# Changing a nanobody at the surface of a short-chain dehydrogenase

The target is an NAD(P)-dependent dehydrogenase of the short-chain alcohol dehydrogenase family, from Pseudomonadota.

Target sequence: MTQRTFLVTGATKGIGLALTERLIGDGHRVVGLAREASDFPGELVRVDLADRDATNAVLQDLVRRHSFDGVVNNVALVRP

Starting nanobody, numbered sequentially rather than by an antibody scheme: EVQLLESGGGLVQPGGSLRLSCAASGRTSSLSLMGWFRQAPGKGREFVATIFLRSGNAYYGDSVKGRFTISRDNSKNTAYLQMNSLRAEDTAVYYCAAAEPGVAMREPNEDELYWGQGTQVTVSS

The predicted pose of the binder on its target:
Amino acid sequence: MTQRTFLVTGATKGIGLALTERLIGDGHRVVGLAREASDFPGELVRVDLADRDATNAVLQDLVRRHSFDGVVNNVALVRP
Amino acid sequence: EVQLLESGGGLVQPGGSLRLSCAASGRTSSLSLMGWFRQAPGKGREFVATIFLRSGNAYYGDSVKGRFTISRDNSKNTAYLQMNSLRAEDTAVYYCAAAEPGVAMREPNEDELYWGQGTQVTVSS
């Protein structure tokens, strides 16, 4: 099996965390984006996804450091 | 710097059971996974099982699924491998392994894991 690397947003809880554990359990690597620090089984990068400039900077840095095979966007966007 | 100490290996008849233990010491709060590999004579090292220490969710190699159960006791920093319905093909040195976040136990680079010294399991009449 070929090891793949995934970027998961909303990764530290709920479906994002469950998916992260499944991917790692199958032998893949996961980078997660979350606002708060947590016990996360993959590599965790803290960022507030509502801050577009900070998010773009983080994403530019991540694509320099990783060759991602997939992205899972697991964040509900709530607008007033 | 994490140290892993395995115990529980031995000689058992086919169809029997053994329980392996792996006690972790040192910087154990940095660990996200513990697991087991095995190496039979003349063969490469084979993934056996892993458990996420936080959630308790477990994953198994195909050859042991349904017969082996991995568990952990976080208060003792210890992982366990319950091996049931043992077969001659399960004869191997069993190695405990541990990983920090970001490491996939099933397909690791070997230098990404902490390793125990191994314990021999022999299944023979």
């Amino acid at each position: 099996m070929t090891q793949r690397t995934f970027l998961v947003t909303g990764a530290t809880k709920g479906i994002g965390l469950a998916l992260t554990e499944r991917l790692i359990g199958d032998g893949h690597r996961v980078v997660g984006l979350a606002r708060e620090a947590s016990d996360f089984p993959g590599e965790l990068v803290r960022v507030d996804l509502a801050d577009r400039d900070a998010t773009n900077a983080v994403l530019q840095d991540l694509v320099r450091r990783h060759s991602f095979d997939g992205v899972v966007n697991n964040v509900a966007l709530v607008r007033p | 710097e994490v140290q892993l100490l395995e115990s529980g290996g031995g000689l058992v008849q086919p169809g029997g059971s053994l329980r392996l233990s792996c006690a972790a010491s040192g910087r154990t709060s940095s660990l996200s996974l513990m697991g087991w590999f095995r190496q039979a004579p003349g063969k490469g090292r084979e993934f056996v099982a892993t458990i996420f220490l936080r959630s308790g969710n477990a994953y198994y190699g195909d050859s042991v699924k349904g017969r082996f159960t991995i568990s952990r006791d976080n208060s003792k920093n210890t992982a366990y491998l319950q091996m049931n319905s043992l077969r001659a093909e399960d004869t191997a040195v069993y190695y405990c392994a541990a990983a920090e976040p970001g490491v996939a136990m099933r397909e690791p680079n070997e230098d990404e894991l902490y390793w125990g010294q191994g314990t021999q399991v022999t299944v023979s009449s």

Every structure and every effect on binding described here is computed, not measured.

## CDR3 beside the target's Pro41

What happens when we change the binder's glycine 102 to phenylalanine, in CDR3? Predicted affinity falls steeply. In the parent, meaning the best design so far, Gly102 uses its backbone to hydrogen bond with the target's Arg29 and the backbone of its Pro41. With Phe102, the nanobody cannot be placed reliably. Backbone bonding requires a close approach, which may leave little room for a ring.

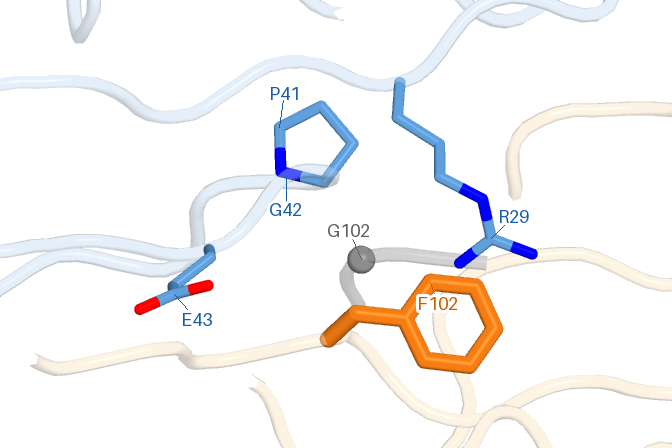
Glycine 102 to phenylalanine, overlaid on the parent's pose, with the old residue in gray, the new side chain in orange and the target's Arg29, Pro41, Gly42 and Glu43 in blue. Only one of the repeated predictions is pictured each time, with dashes for its possible hydrogen bonds; only those that persist from model to model count as bonds in the text.

And next door, what about proline 101 to glycine? This is expected to hurt badly. The binder's Pro101 rests against the target's Pro41, while the glycine variant has no dependable binding arrangement. Proline restricts a backbone and glycine frees it, so the change may loosen CDR3 as well as remove a packing surface.

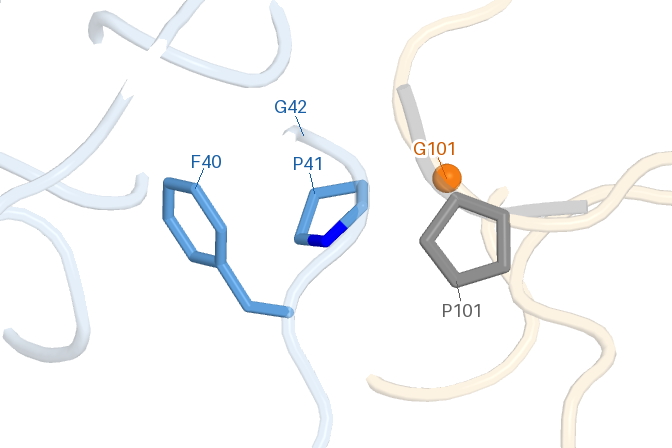
Proline 101 to glycine, beside the target's Phe40, Pro41 and Gly42.

## The target's helix and neighboring strand

How does the binder respond to leucine 33 to valine in CDR1, together with serine 55 to asparagine in CDR2? The pair brings a large fall in predicted affinity. In the parent, Leu33 grazes Ile24 on the target's helix, and Ser55 hydrogen bonds to Glu21 of that helix. The variant's placement is too uncertain to show what replaces these contacts, and either change could be responsible.

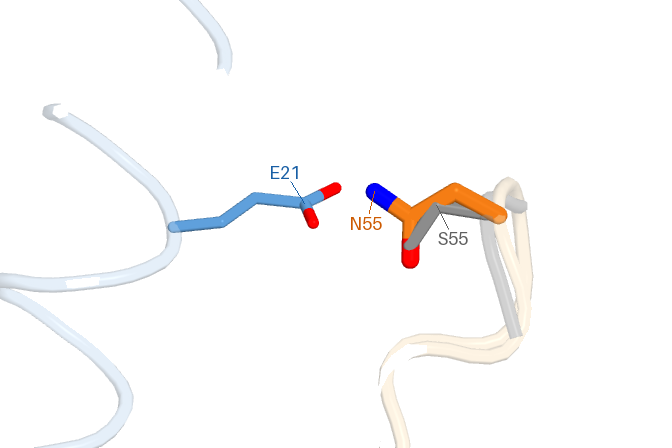
Serine 55 to asparagine, overlaid on the parent's pose near the target's Glu21.

What follows from glutamate 112 to aspartate, in CDR3? Predicted affinity falls, so the starting design remains the parent. The binder's Glu112 forms a salt bridge with Arg29 on a target strand, but no convincing complex emerges with Asp112. Aspartate has the same charge on a side chain one carbon shorter, which suggests that reach matters here.

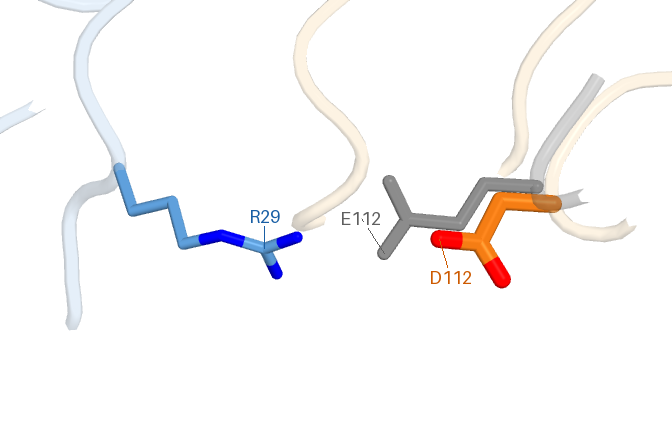
Glutamate 112 to aspartate, with the target's Arg29.

## CDR1 and CDR3 around the target's Asp39 loop

What does serine 32 to arginine do in CDR1? It is expected to help, and this design becomes the parent. Ser32 only brushes the target's Pro41, whereas Arg32 lies against the loop residues Asp39, Phe40 and Pro41. The longer side chain probably covers surface that serine cannot reach. Its charge may also suit the acidic Asp39, although the modelled contact is packing. The gain comes despite reduced packing elsewhere, between binder Pro101 and target Pro41, and between binder Ala104 and Glu107 and target Gly27.

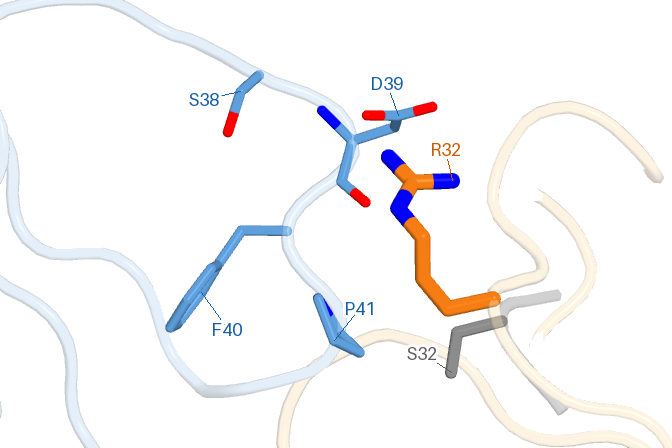
Serine 32 to arginine, alongside the target's Ser38, Asp39, Phe40 and Pro41.

How do proline 101 to leucine and alanine 104 to serine fare together in CDR3? Predicted affinity drops sharply. In this parent, Pro101 skims the target from Phe40 to Glu43, and Ala104 leans on the target's Arg29. The variant cannot be positioned with confidence. A less constrained loop or a more polar residue 104 could be the cause, but this round does not separate them.

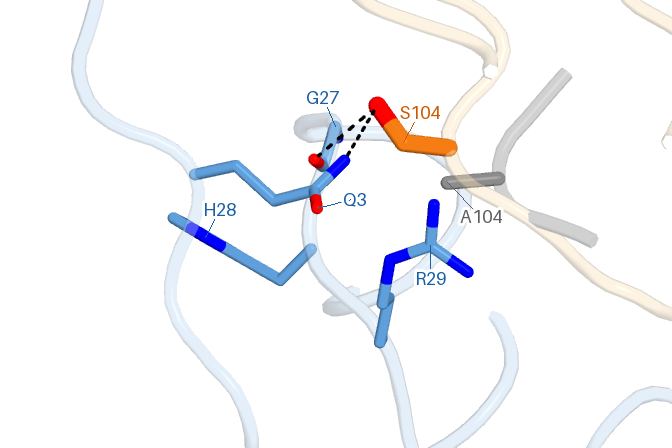
Alanine 104 to serine, with the target's Gln3, Gly27, His28 and Arg29.

## Around CDR2 and the end of the target's helix

What comes of phenylalanine 52 to threonine in CDR2, paired with arginine 106 to isoleucine in CDR3? Together they are expected to hurt a great deal. The binder's Phe52 spans the target's helix and loop, touching Glu21, Ile24 and Pro41. Its Arg106 hydrogen bonds to the backbone of the target's Gly25 and sits against Asp26 and Gly27. The variant, which has no trustworthy modelled fit, gives up both a broad ring and a long hydrogen bond donor, and either loss might matter.

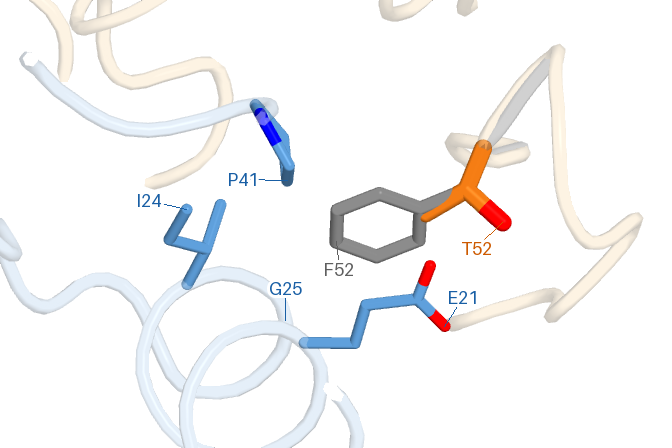
Phenylalanine 52 to threonine, overlaid on the parent's pose with the target's Glu21, Ile24, Gly25 and Pro41.

What is the effect of arginine 54 to lysine, also in CDR2? Predicted affinity holds about level, and the parent keeps its arginine. Arg54 forms a salt bridge with the target's Asp39, while Lys54 simply rests against that residue. The bridge itself may add little, perhaps because water competes for the charged groups.

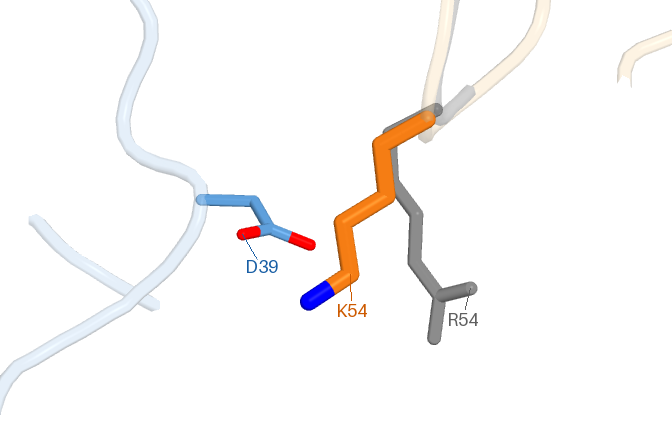
Arginine 54 to lysine, next to the target's Asp39.

And tyrosine 59 to phenylalanine, further along CDR2? Predicted affinity rises, so Phe59 joins Arg32 in the parent. Tyr59 lies against Arg22 and Gly25 of the target's helix, and Phe59 keeps that packing while adding Glu21. Removing the hydroxyl may let the ring settle more closely against the helix and the carbon stems of its charged side chains.

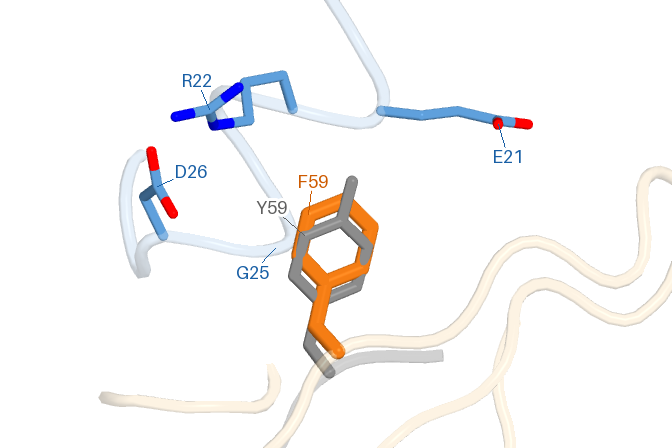
Tyrosine 59 to phenylalanine, with the target's Glu21, Arg22, Gly25 and Asp26.

## Between the target's helix, strand and loops

How does CDR3 take glycine 102 to asparagine? The change is expected to hurt severely. Asn102 retains glycine's backbone hydrogen bonds to the target's Arg29 and Pro41, and adds packing against Arg29 and Gly42 and a hydrogen bond to the Val30 backbone. Further along, however, the binder's Glu107 loses its packing against the target's Met1 and its backbone bond to Gln3. Accommodating a side chain at 102 may displace the rest of the loop, so extra local contacts can be misleading.

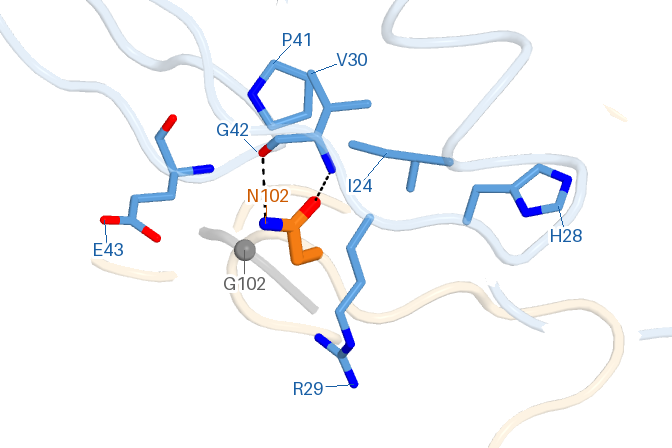
Glycine 102 to asparagine, among target residues including Arg29, Val30, Pro41 and Gly42.

What if CDR2 receives both phenylalanine 52 to tyrosine and asparagine 57 to tyrosine? Predicted affinity falls far below the parent's. Phe52 normally nestles against the target's Glu21, Ile24 and Pro41, and the binder's Asn57 hydrogen bonds to that same Glu21. With the tyrosines, no clear binding arrangement appears. A hydroxyl near nonpolar surface at 52 and crowding at 57 are both plausible explanations.

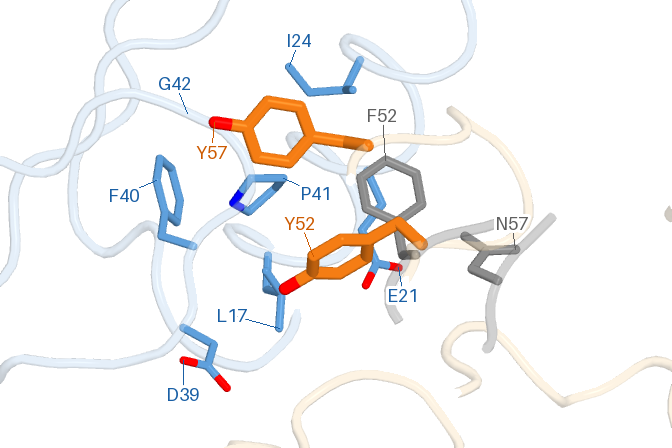
Phenylalanine 52 to tyrosine and asparagine 57 to tyrosine, with target residues including Glu21, Ile24 and Pro41.

Where does arginine 106 to threonine, in CDR3, leave the design? It is expected to hurt. In the current parent, Arg106 lies along the target's Asp26 and Gly27, where the helix ends. Thr106 instead hydrogen bonds to the Gly27 backbone, and the binder's Ala104 gains packing against the target's His28. These additions apparently do not make up for arginine's reach, or perhaps for its positive charge near Asp26.

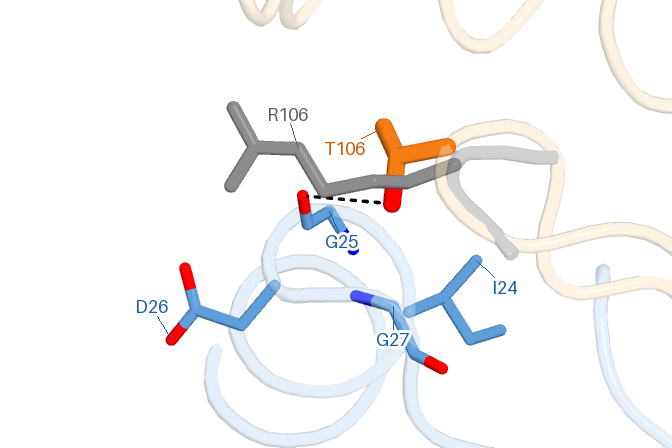
Arginine 106 to threonine, beside the target's Ile24, Gly25, Asp26 and Gly27.

What about leucine 33 to phenylalanine in CDR1, combined with proline 101 to lysine in CDR3? The result is a steep loss of predicted affinity. Both original residues make only glancing contact with the target, Leu33 at Ile24 and Pro41, and Pro101 from Phe40 to Gly42. The variant's position is unresolved. Such light contacts do not explain so large a loss, though either residue might help shape the binder's own loops.

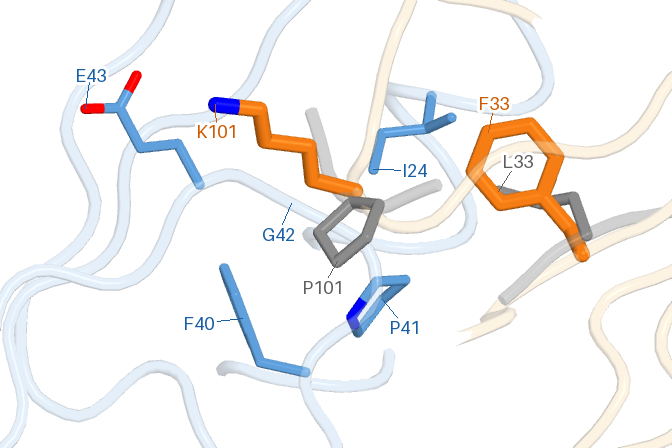
Proline 101 to lysine and leucine 33 to phenylalanine, with the target's Ile24 and Phe40 through Glu43.

What happens with glycine 102 to glutamine and glutamate 112 to glutamine, both in CDR3? Predicted affinity falls heavily. Gln102 keeps the backbone bond to the target's Pro41 and packs against Gly42 and Glu43, but loses the bond to Arg29. Gln112 makes no lasting target contact in place of the Arg29 salt bridge, and the binder's Glu107 loses its backbone bond to the target's Gln3. The blame cannot be divided, although that last loss echoes the round with Asn102.

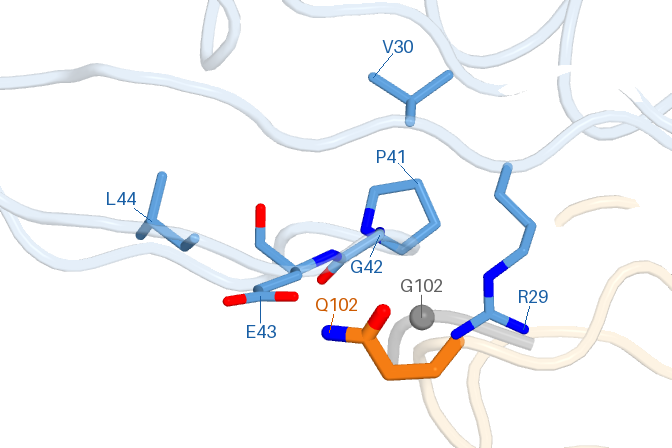
Glycine 102 to glutamine, among target residues including Arg29, Pro41, Gly42 and Glu43.

## CDR3 from the target's N-terminus to Pro41

How do glutamate 107 to methionine and asparagine 109 to lysine play out in CDR3? The pair is expected to help, and both pass into the parent. Met107 preserves glutamate's packing against the target's Met1 and Gly27 and its backbone bond to Gln3, while adding packing against Gln3. Lys109 rests on the target's Arg29, which Asn109 only grazed, though this brings positive charges close together. Better packing may outweigh that repulsion, but neither change can be credited alone.

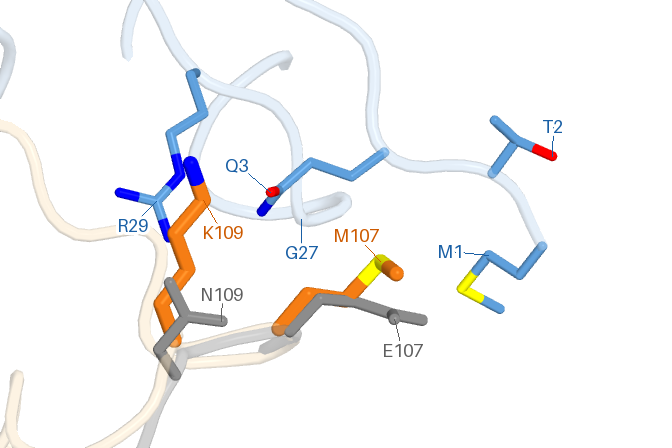
Glutamate 107 to methionine and asparagine 109 to lysine, with the target's Met1, Thr2, Gln3, Gly27 and Arg29.

What does proline 101 to threonine do in this CDR3? Predicted affinity falls, and proline stays. Both residues lightly touch the target's Phe40, Pro41 and Gly42, so the contacts offer no explanation. A role for proline in holding the loop's shape would fit this round and those with glycine, leucine and lysine.

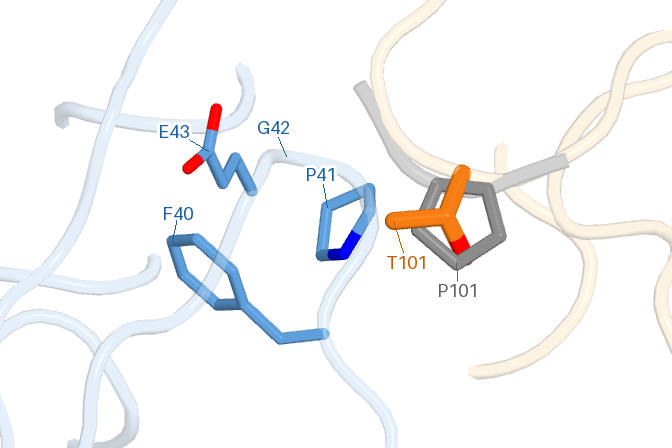
Proline 101 to threonine, beside the target's Phe40, Pro41, Gly42 and Glu43.

## The whole interface

The best design carries serine 32 to arginine, tyrosine 59 to phenylalanine, glutamate 107 to methionine and asparagine 109 to lysine. Its predicted affinity is far above that of the starting nanobody, and its interface is modelled with moderate confidence.

Its sequence: EVQLLESGGGLVQPGGSLRLSCAASGRTSSLRLMGWFRQAPGKGREFVATIFLRSGNAFYGDSVKGRFTISRDNSKNTAYLQMNSLRAEDTAVYYCAAAEPGVAMRMPKEDELYWGQGTQVTVSS

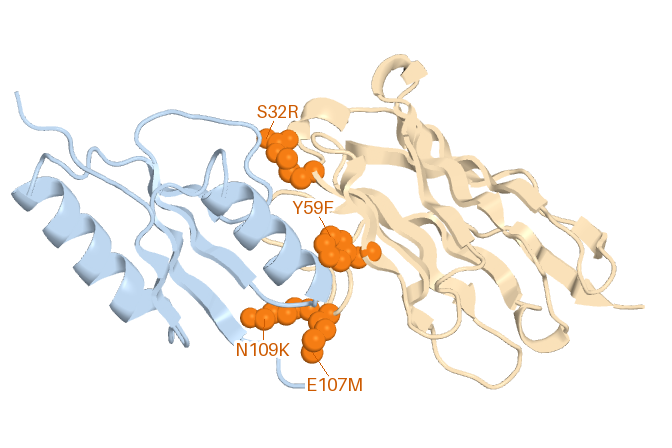
The final complex, with the target in pale blue, the binder in pale orange and the side chains that differ from the start as orange spheres.

Along the target's helix, the predictions favor phenylalanine at binder position 59. The best design also keeps Phe52 against the target's Ile24 and Pro41, and small hydrogen bonding residues, Ser55 and Asn57, at its Glu21. These binder residues, like Leu33, are changed only in pairs, so their individual importance is less certain. Over the target's loop from Asp39 to Pro41, a long arginine at binder position 32 is preferred to serine, while position 54 accepts arginine or lysine.

In CDR3, the predictions favor rigid Pro101 followed by Gly102, whose backbone bonds to the target's Arg29 and Pro41. They also favor side chains with reach: Arg106 by the target's Asp26, Glu112 for the salt bridge to its Arg29, and the pairing of Met107 and Lys109 against its N-terminus and strand. They argue against adding a side chain at 102, replacing the proline at 101 or shortening 106 or 112, even where a replacement offers a new hydrogen bond.